Minibinder design against a RelE/ParE family toxin

The target is a type II toxin-antitoxin system RelE/ParE family toxin from Bacteroidota.

Target sequence: MYSLNIRLLAKEDIQEIVDYYDEKVPTVTDKFLTALFSDIELLKKNPLLFEKKYRDTRVRFMKHFPFGVHYRLVNNKVEILAVLHTSRNPKIWEER

Starting binder: MEELIEEGLKLFKKALKSKKFQKFVEKKGKEGSEVKQRRVKRIKRQIANPEKVTKGDFLNFWLMFYPALDPENLEELTEESLEVLIKELKKLVQ

The two are predicted to dock like this:
């Protein structure tokens, strides 16, 4: 079982999404967070499940939300680098 | 981490009923930006209905509000930061 580290920029990504849903559709926030952390638990169990998309970074696309969870394996840690809308330009991914 | 989240949720429901926690939330609601005030408003609604609080609400609290509770404030979110939050919640429910 890998340990988890949600890095600062990924935390800020999640906070921005939560603030958006709380403003626009408050009933969705709970479902988003529950789904996100369910996905993170799966990554902790099977972090090699998804192929590398750029450099050493892998992306899990959330099933019911338009976001990808960008992560790396570093020394028995699953490091969450970003949570970004799937329509965003891939060059933005590489800046992380 | 699932077990820590379940423990945290139980403690969070108890903390919402605590006068210490409620006073802390009132103080924070008088400070900060419009975004921070929206986060406080969410907590106030949860104080009014602790039985309706969900795992997602606890995760929201951990992500959005907990940094204001811990003067040692961890910038990253880890199992350790969740353990620190649980310790702080235990102090508030006594």

Nothing here has been measured: all structures and effects on binding are model predictions.

1. Glu75His/Glu76Met/Leu77Phe/Glu79Tyr. In the starting design, our first baseline, Glu75, Glu76 and Leu77 hydrogen-bond to the target's Lys11, Asn5 and Ile6, respectively. Glu79 bonds to the backbone of target Leu4 and forms a salt bridge with Lys44. The candidate scores far below the baseline. Phe77 rests against target Ile6 and Phe37, but all those polar links disappear, suggesting that bulk cannot replace them.

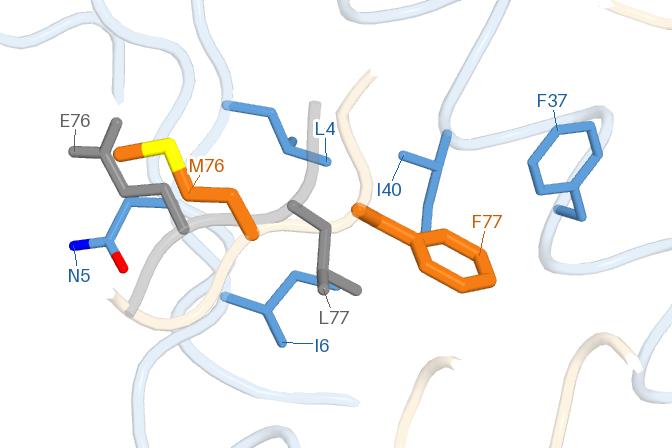
Leu77Phe and Glu76Met near target Leu4, Asn5, Ile6 and Phe37, with old side chains gray, new ones orange and target residues blue. Here and below, any dashes link polar atoms that lie close in one sampled model; only those that persist from model to model count as bonds in the text.

2. Leu63Gln/Glu75Met/Glu76Met/Glu79Gln. Alongside the same three glutamates, this changes Leu63 in the binder's fourth helix, which lies against target Ile14 and bonds through its backbone to Gln15. The predicted effect is strongly negative. The model finds no reliable binding arrangement, so new contacts cannot be read. Removing a hydrophobic contact and three charges together may be too much.

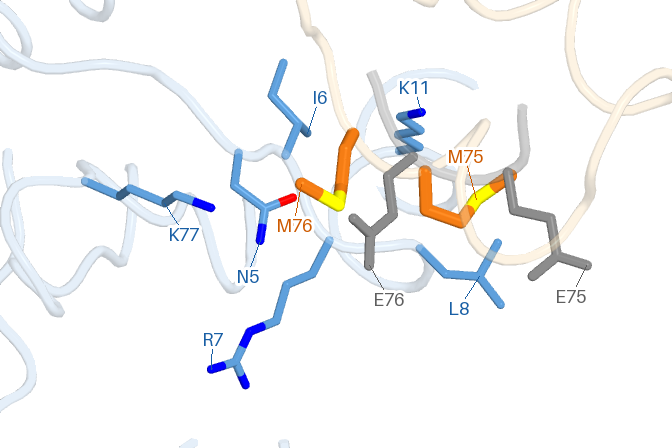
Glu76Met and Glu75Met near target Asn5, Arg7 and Lys11.

3. Met1Asn/Glu2Asp. At the binder's N-terminus, Met1 touches target Leu4 and Phe37, while Glu2 sits near the like-charged Glu41. The pair is predicted to be harmful. Asn1 hydrogen-bonds to target Lys44 and Asp2 forms a salt bridge with it, though Asp2 remains near Glu41. These gains probably fail to repay the lost hydrophobic packing, including that of binder Trp62 on target Phe37.

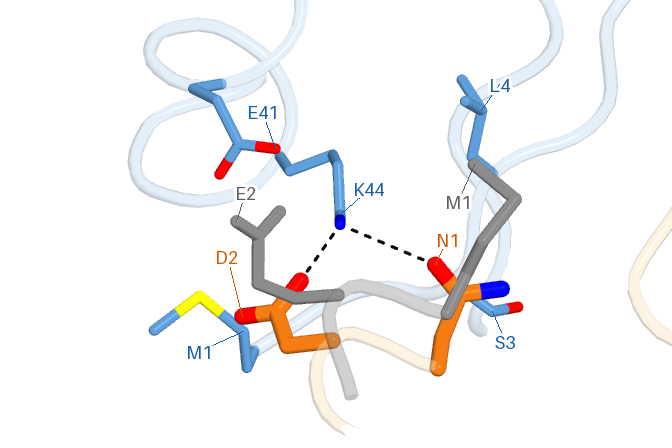
Met1Asn and Glu2Asp near target Leu4, Glu41 and Lys44.

4. Glu76Leu/Leu77Ala. In the binder's loop, Glu76 lies across target Asn5 and Arg7, and Leu77 against Ile6 and Lys11. The calculation disfavors this candidate. Ala77 keeps the backbone hydrogen bond with target Ile6 but no longer reaches Lys11, and Leu76 finds no lasting partner. Backbone pairing alone seems insufficient without the side chains around it.

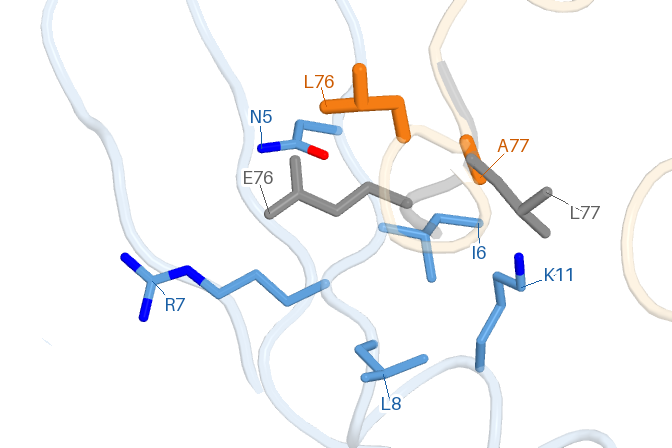
Leu77Ala and Glu76Leu near target Asn5, Ile6, Arg7 and Lys11.

5. Arg42Glu/Leu74Phe/Glu75Leu/Glu76Leu. Arg42, in the binder's third helix, forms a salt bridge with target Asp22. Leu74 grazes target Lys11, and the glutamates bond to Lys11 and Asn5. The candidate is predicted to be very harmful, and its placement on the target is uncertain. Plausibly, Glu42 repels the aspartate while the greasier loop loses its polar grip.

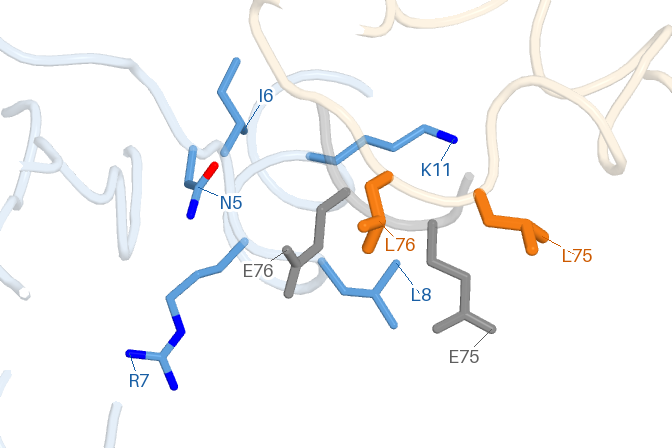
Glu76Leu and Glu75Leu near target Asn5, Arg7 and Lys11.

6. Phe12Tyr/Met64Leu/Glu79Asp/Leu85Phe. Phe12 and Leu85 have no regular contact with the target. Met64 covers target Gln15 and Val18, and Glu79 links Leu4 and Lys44. The set is predicted to be harmless but no improvement, so it is not kept. Leu64 loses its packing, while Asp79 preserves both the hydrogen bond and the salt bridge. That suggests the carboxylate matters more here than side-chain length.

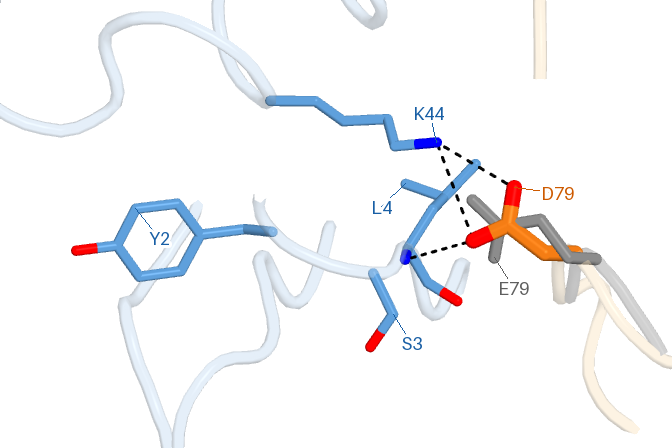
Glu79Asp near target Ser3, Leu4 and Lys44.

7. Glu2Tyr/Arg39Leu. Glu2 is the acid beside target Glu41, and Arg39 forms a salt bridge with target Asp19. This scores about level with the baseline, which stays. Tyr2 removes the like-charge pairing but hardly reaches Glu41, and Leu39 loses contact. The binder's neighboring Arg38 takes over the bridge to Asp19, which may cushion the loss.

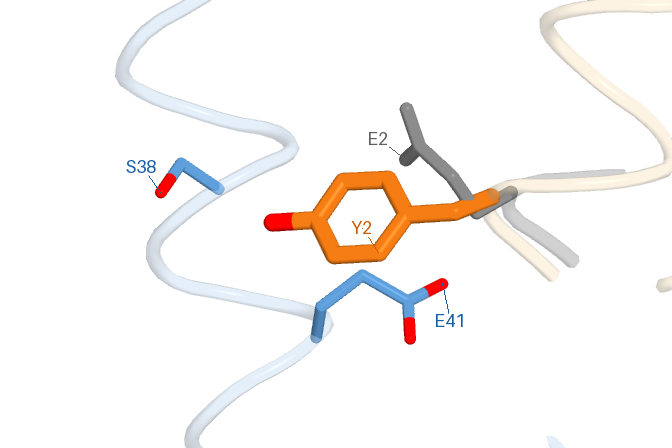
Glu2Tyr near target Ser38 and Glu41.

8. Glu76Ile/Thr78Ile. Both loop residues lean on target Asn5, with Glu76 also hydrogen-bonding to it and touching Arg7. The predicted effect is negative. Ile78 gains a backbone bond with target Leu4 and nestles against Leu4 and Ile6, but Ile76 only brushes Asn5. Losing the glutamate's interactions, along with the fourth helix's contacts to target Gln15, probably outweighs the gain.

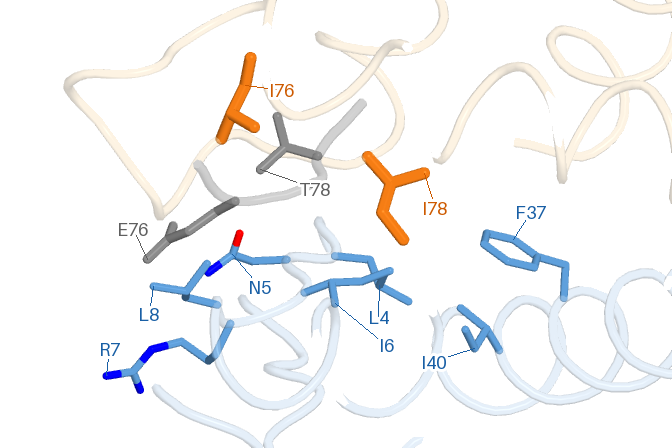
Thr78Ile and Glu76Ile near target Leu4, Asn5, Ile6 and Arg7.

9. Met1Phe/Asn60Thr/Glu75Gln/Glu79Leu. Met1 contacts target Leu4 and Phe37, Asn60 contacts Leu33, Glu75 bonds through its backbone to Lys11, and Glu79 holds Leu4 and Lys44. The calculation strongly disfavors the combination. Phe1 lies against target Glu41 instead, Thr60 and Gln75 make only glancing contact, and Leu79 has no stable partner. The missing carboxylate at 79 is one suspect among several.

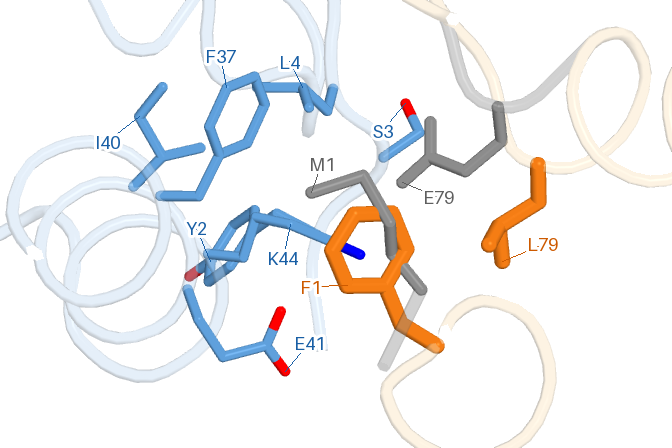
Met1Phe and Glu79Leu near target Leu4, Phe37, Glu41 and Lys44.

10. Val35Lys/Arg42His/Asp57Gln/Val93Ala. Val35 skims target Asp19, Arg42 bridges to Asp22, Asp57 skims Asp30, and Val93 has no lasting target contact. This candidate scores above the baseline and replaces it, with all four changes carried forward. Lys35 forms a salt bridge with Asp19, while His42 and Gln57 only graze their aspartates. Adding a positive charge and removing a negative one near this acidic surface could explain the gain, although the bridge at 42 is lost and no change is tested alone.

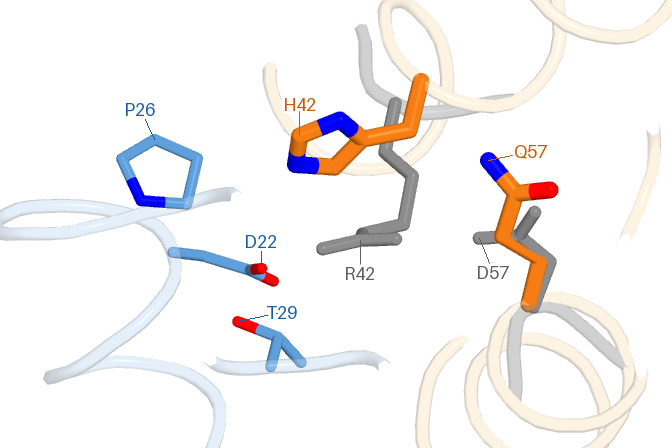
Arg42His and Asp57Gln near target Asp22, Pro26 and Thr29.

11. Gly56Leu/Leu77Met. Gly56, in the fourth helix, bonds through its backbone to target Asp30, and Leu77 touches Ile6 and Lys11. The pair scores below the new baseline. Met77 keeps the leucine's contacts, whereas Leu56 presses against target Asp30 and Leu33 and loses the bond. Binder Thr54 also releases Asp30, and binder Leu59 leaves Leu33, so crowding at 56 is a likely cause.

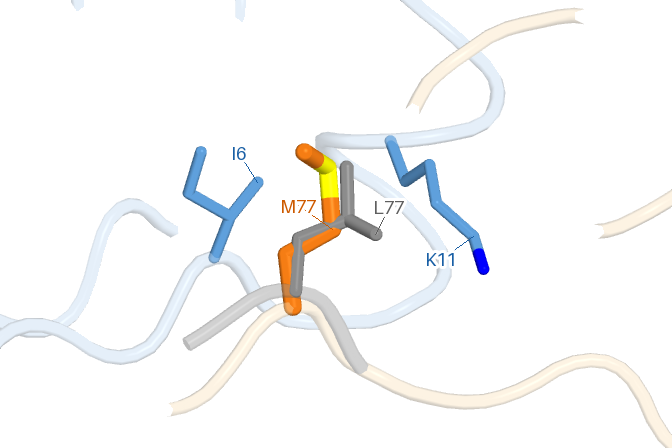
Leu77Met near target Ile6 and Lys11.

12. Met1Gln/Leu59Ile/Asn60Thr/Leu77Lys. Met1, Leu59 and Asn60 together cover target Leu4, Leu33 and Phe37, and Leu77 sits against Ile6 and Lys11. The predicted effect is heavily negative, with no dependable model of the complex. Polar replacements at 1 and 77 probably suit these hydrophobic contacts poorly, and the beta-branched residues at 59 and 60 may strain the helix.

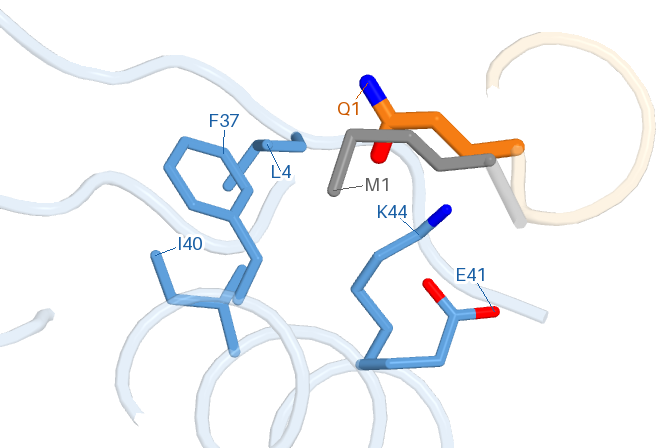
Met1Gln, overlaid on the baseline's pose, near target Leu4, Phe37 and Lys44.

13. Gly56Pro/Gln57Asn/Leu63Phe/Glu76Gln. Gly56 bonds to target Asp30 and Gln57 brushes it. Leu63 now contacts target Gln15, Leu33 and Phe37, while Glu76 holds Asn5 and Arg7. The candidate falls far below the baseline in the calculation, and the binder shifts position. Asn57 bonds to Asp30, Pro56 meets Leu33 and Thr34, and Phe63 meets Ile6 and Phe37, but Gln76 makes only faint contact. Proline cannot donate a backbone hydrogen bond, and its ring, with the bulkier Phe63, may unseat the helix.

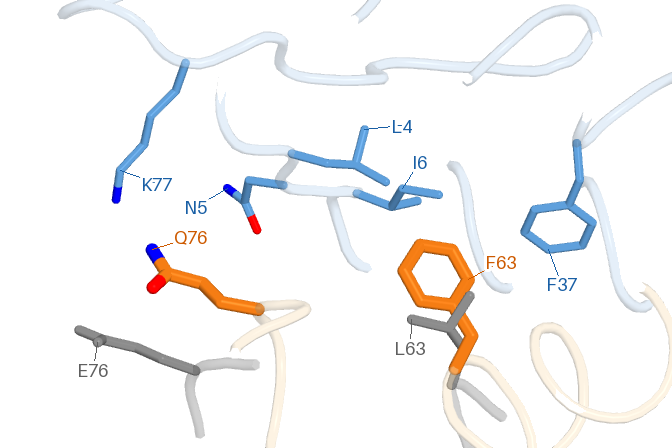
Leu63Phe and Glu76Gln near target Asn5, Ile6 and Phe37.

14. Gly32Ile/Ile86Leu. Neither Gly32, in a binder loop, nor Ile86, in the fifth helix, makes sustained contact with the target. The pair is predicted to be helpful and joins the baseline. The new residues also stay off the target. Elsewhere, binder Ile5 replaces Met1 against target Phe37, His42 bonds to target Asp22, and Lys35 loses its salt bridge. The contacts do not clearly explain the gain, which may come through the binder's own fold.

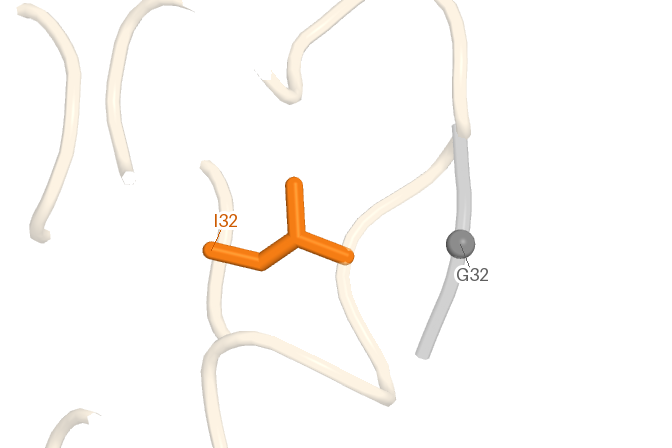
Gly32Ile, with no target residue close enough to draw.

15. Lys10Glu/Met64Leu/Leu74Met/Val84Ile. Lys10 and Val84 lack regular target contacts, Met64 covers target Gln15 and Val18, and Leu74 now rests on target Leu8. The predicted effect is roughly neutral, and the baseline stands. Leu64 again loses its packing, and Met74 only grazes target Lys11. New links from binder Lys36 to target Asp19 and binder Arg39 to target Gln15 may compensate.

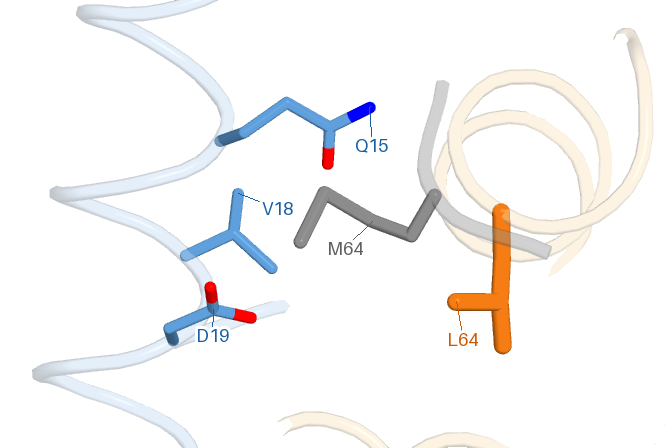
Met64Leu near target Gln15, Val18 and Asp19.

16. Glu2Lys/Glu76Phe. Glu2 lies against target Glu41, and Glu76 bonds to target Asn5 beside Arg7. The pair is strongly disfavored by the calculation. Lys2 makes a backbone hydrogen bond with Glu41 but no salt bridge. Phe76 lies across target Asn5, Arg7 and Glu79 without the hydrogen bond, and binder Glu75 loses its bond to target Lys11. Once more, packing seems a poor substitute for the loop's polar interactions.

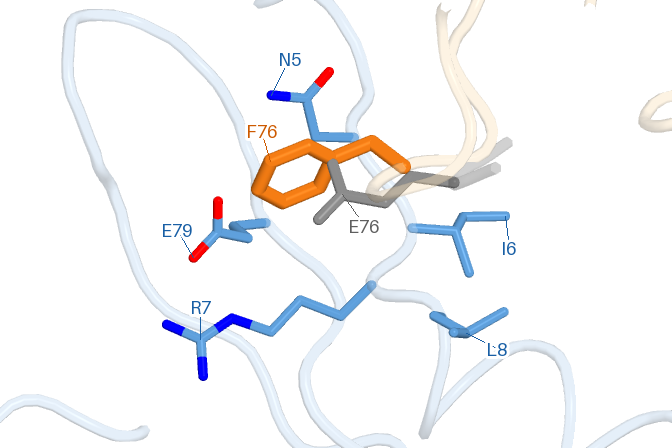
Glu76Phe near target Asn5, Arg7 and Glu79.

The best design is candidate 14, which carries Gly32Ile/Val35Lys/Arg42His/Asp57Gln/Ile86Leu/Val93Ala. It scores above the starting binder, and its interface is modelled with confidence.

Final binder: MEELIEEGLKLFKKALKSKKFQKFVEKKGKEISEKKQRRVKHIKRQIANPEKVTKGQFLNFWLMFYPALDPENLEELTEESLEVLLKELKKLAQ

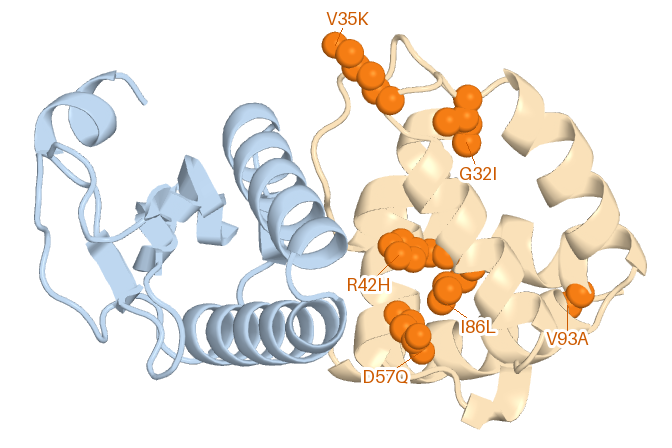
The final complex, with the target pale blue, the binder pale orange and side chains differing from the start as orange spheres.

The predictions favor keeping binder residues 75 to 79 along the target's N-terminal strand and nearby Lys11. That means glutamates at 75 and 76, leucine at 77 with its backbone paired to target Ile6, and a carboxylate at 79 for target Leu4 and Lys44. Every candidate replacing Glu75, Glu76 or Leu77 scores lower, though always with other changes present.

Around target Leu4, Leu33 and Phe37, the model prefers hydrophobic cover from binder Met1, Ile5, Leu59, Trp62 and Leu63, with glycine at 56 and Thr54 bonding to target Asp30. Target Asp19 and Asp22 suit basic or hydrogen-bonding partners such as binder Arg39 and His42, and the exact donor appears flexible. Binder Met64 looks replaceable by leucine, and positions off the interface are worth exploring.

The predictions argue against trading the loop's acids for hydrophobic residues, adding bulk at 56, or making the hydrophobic contacts polar.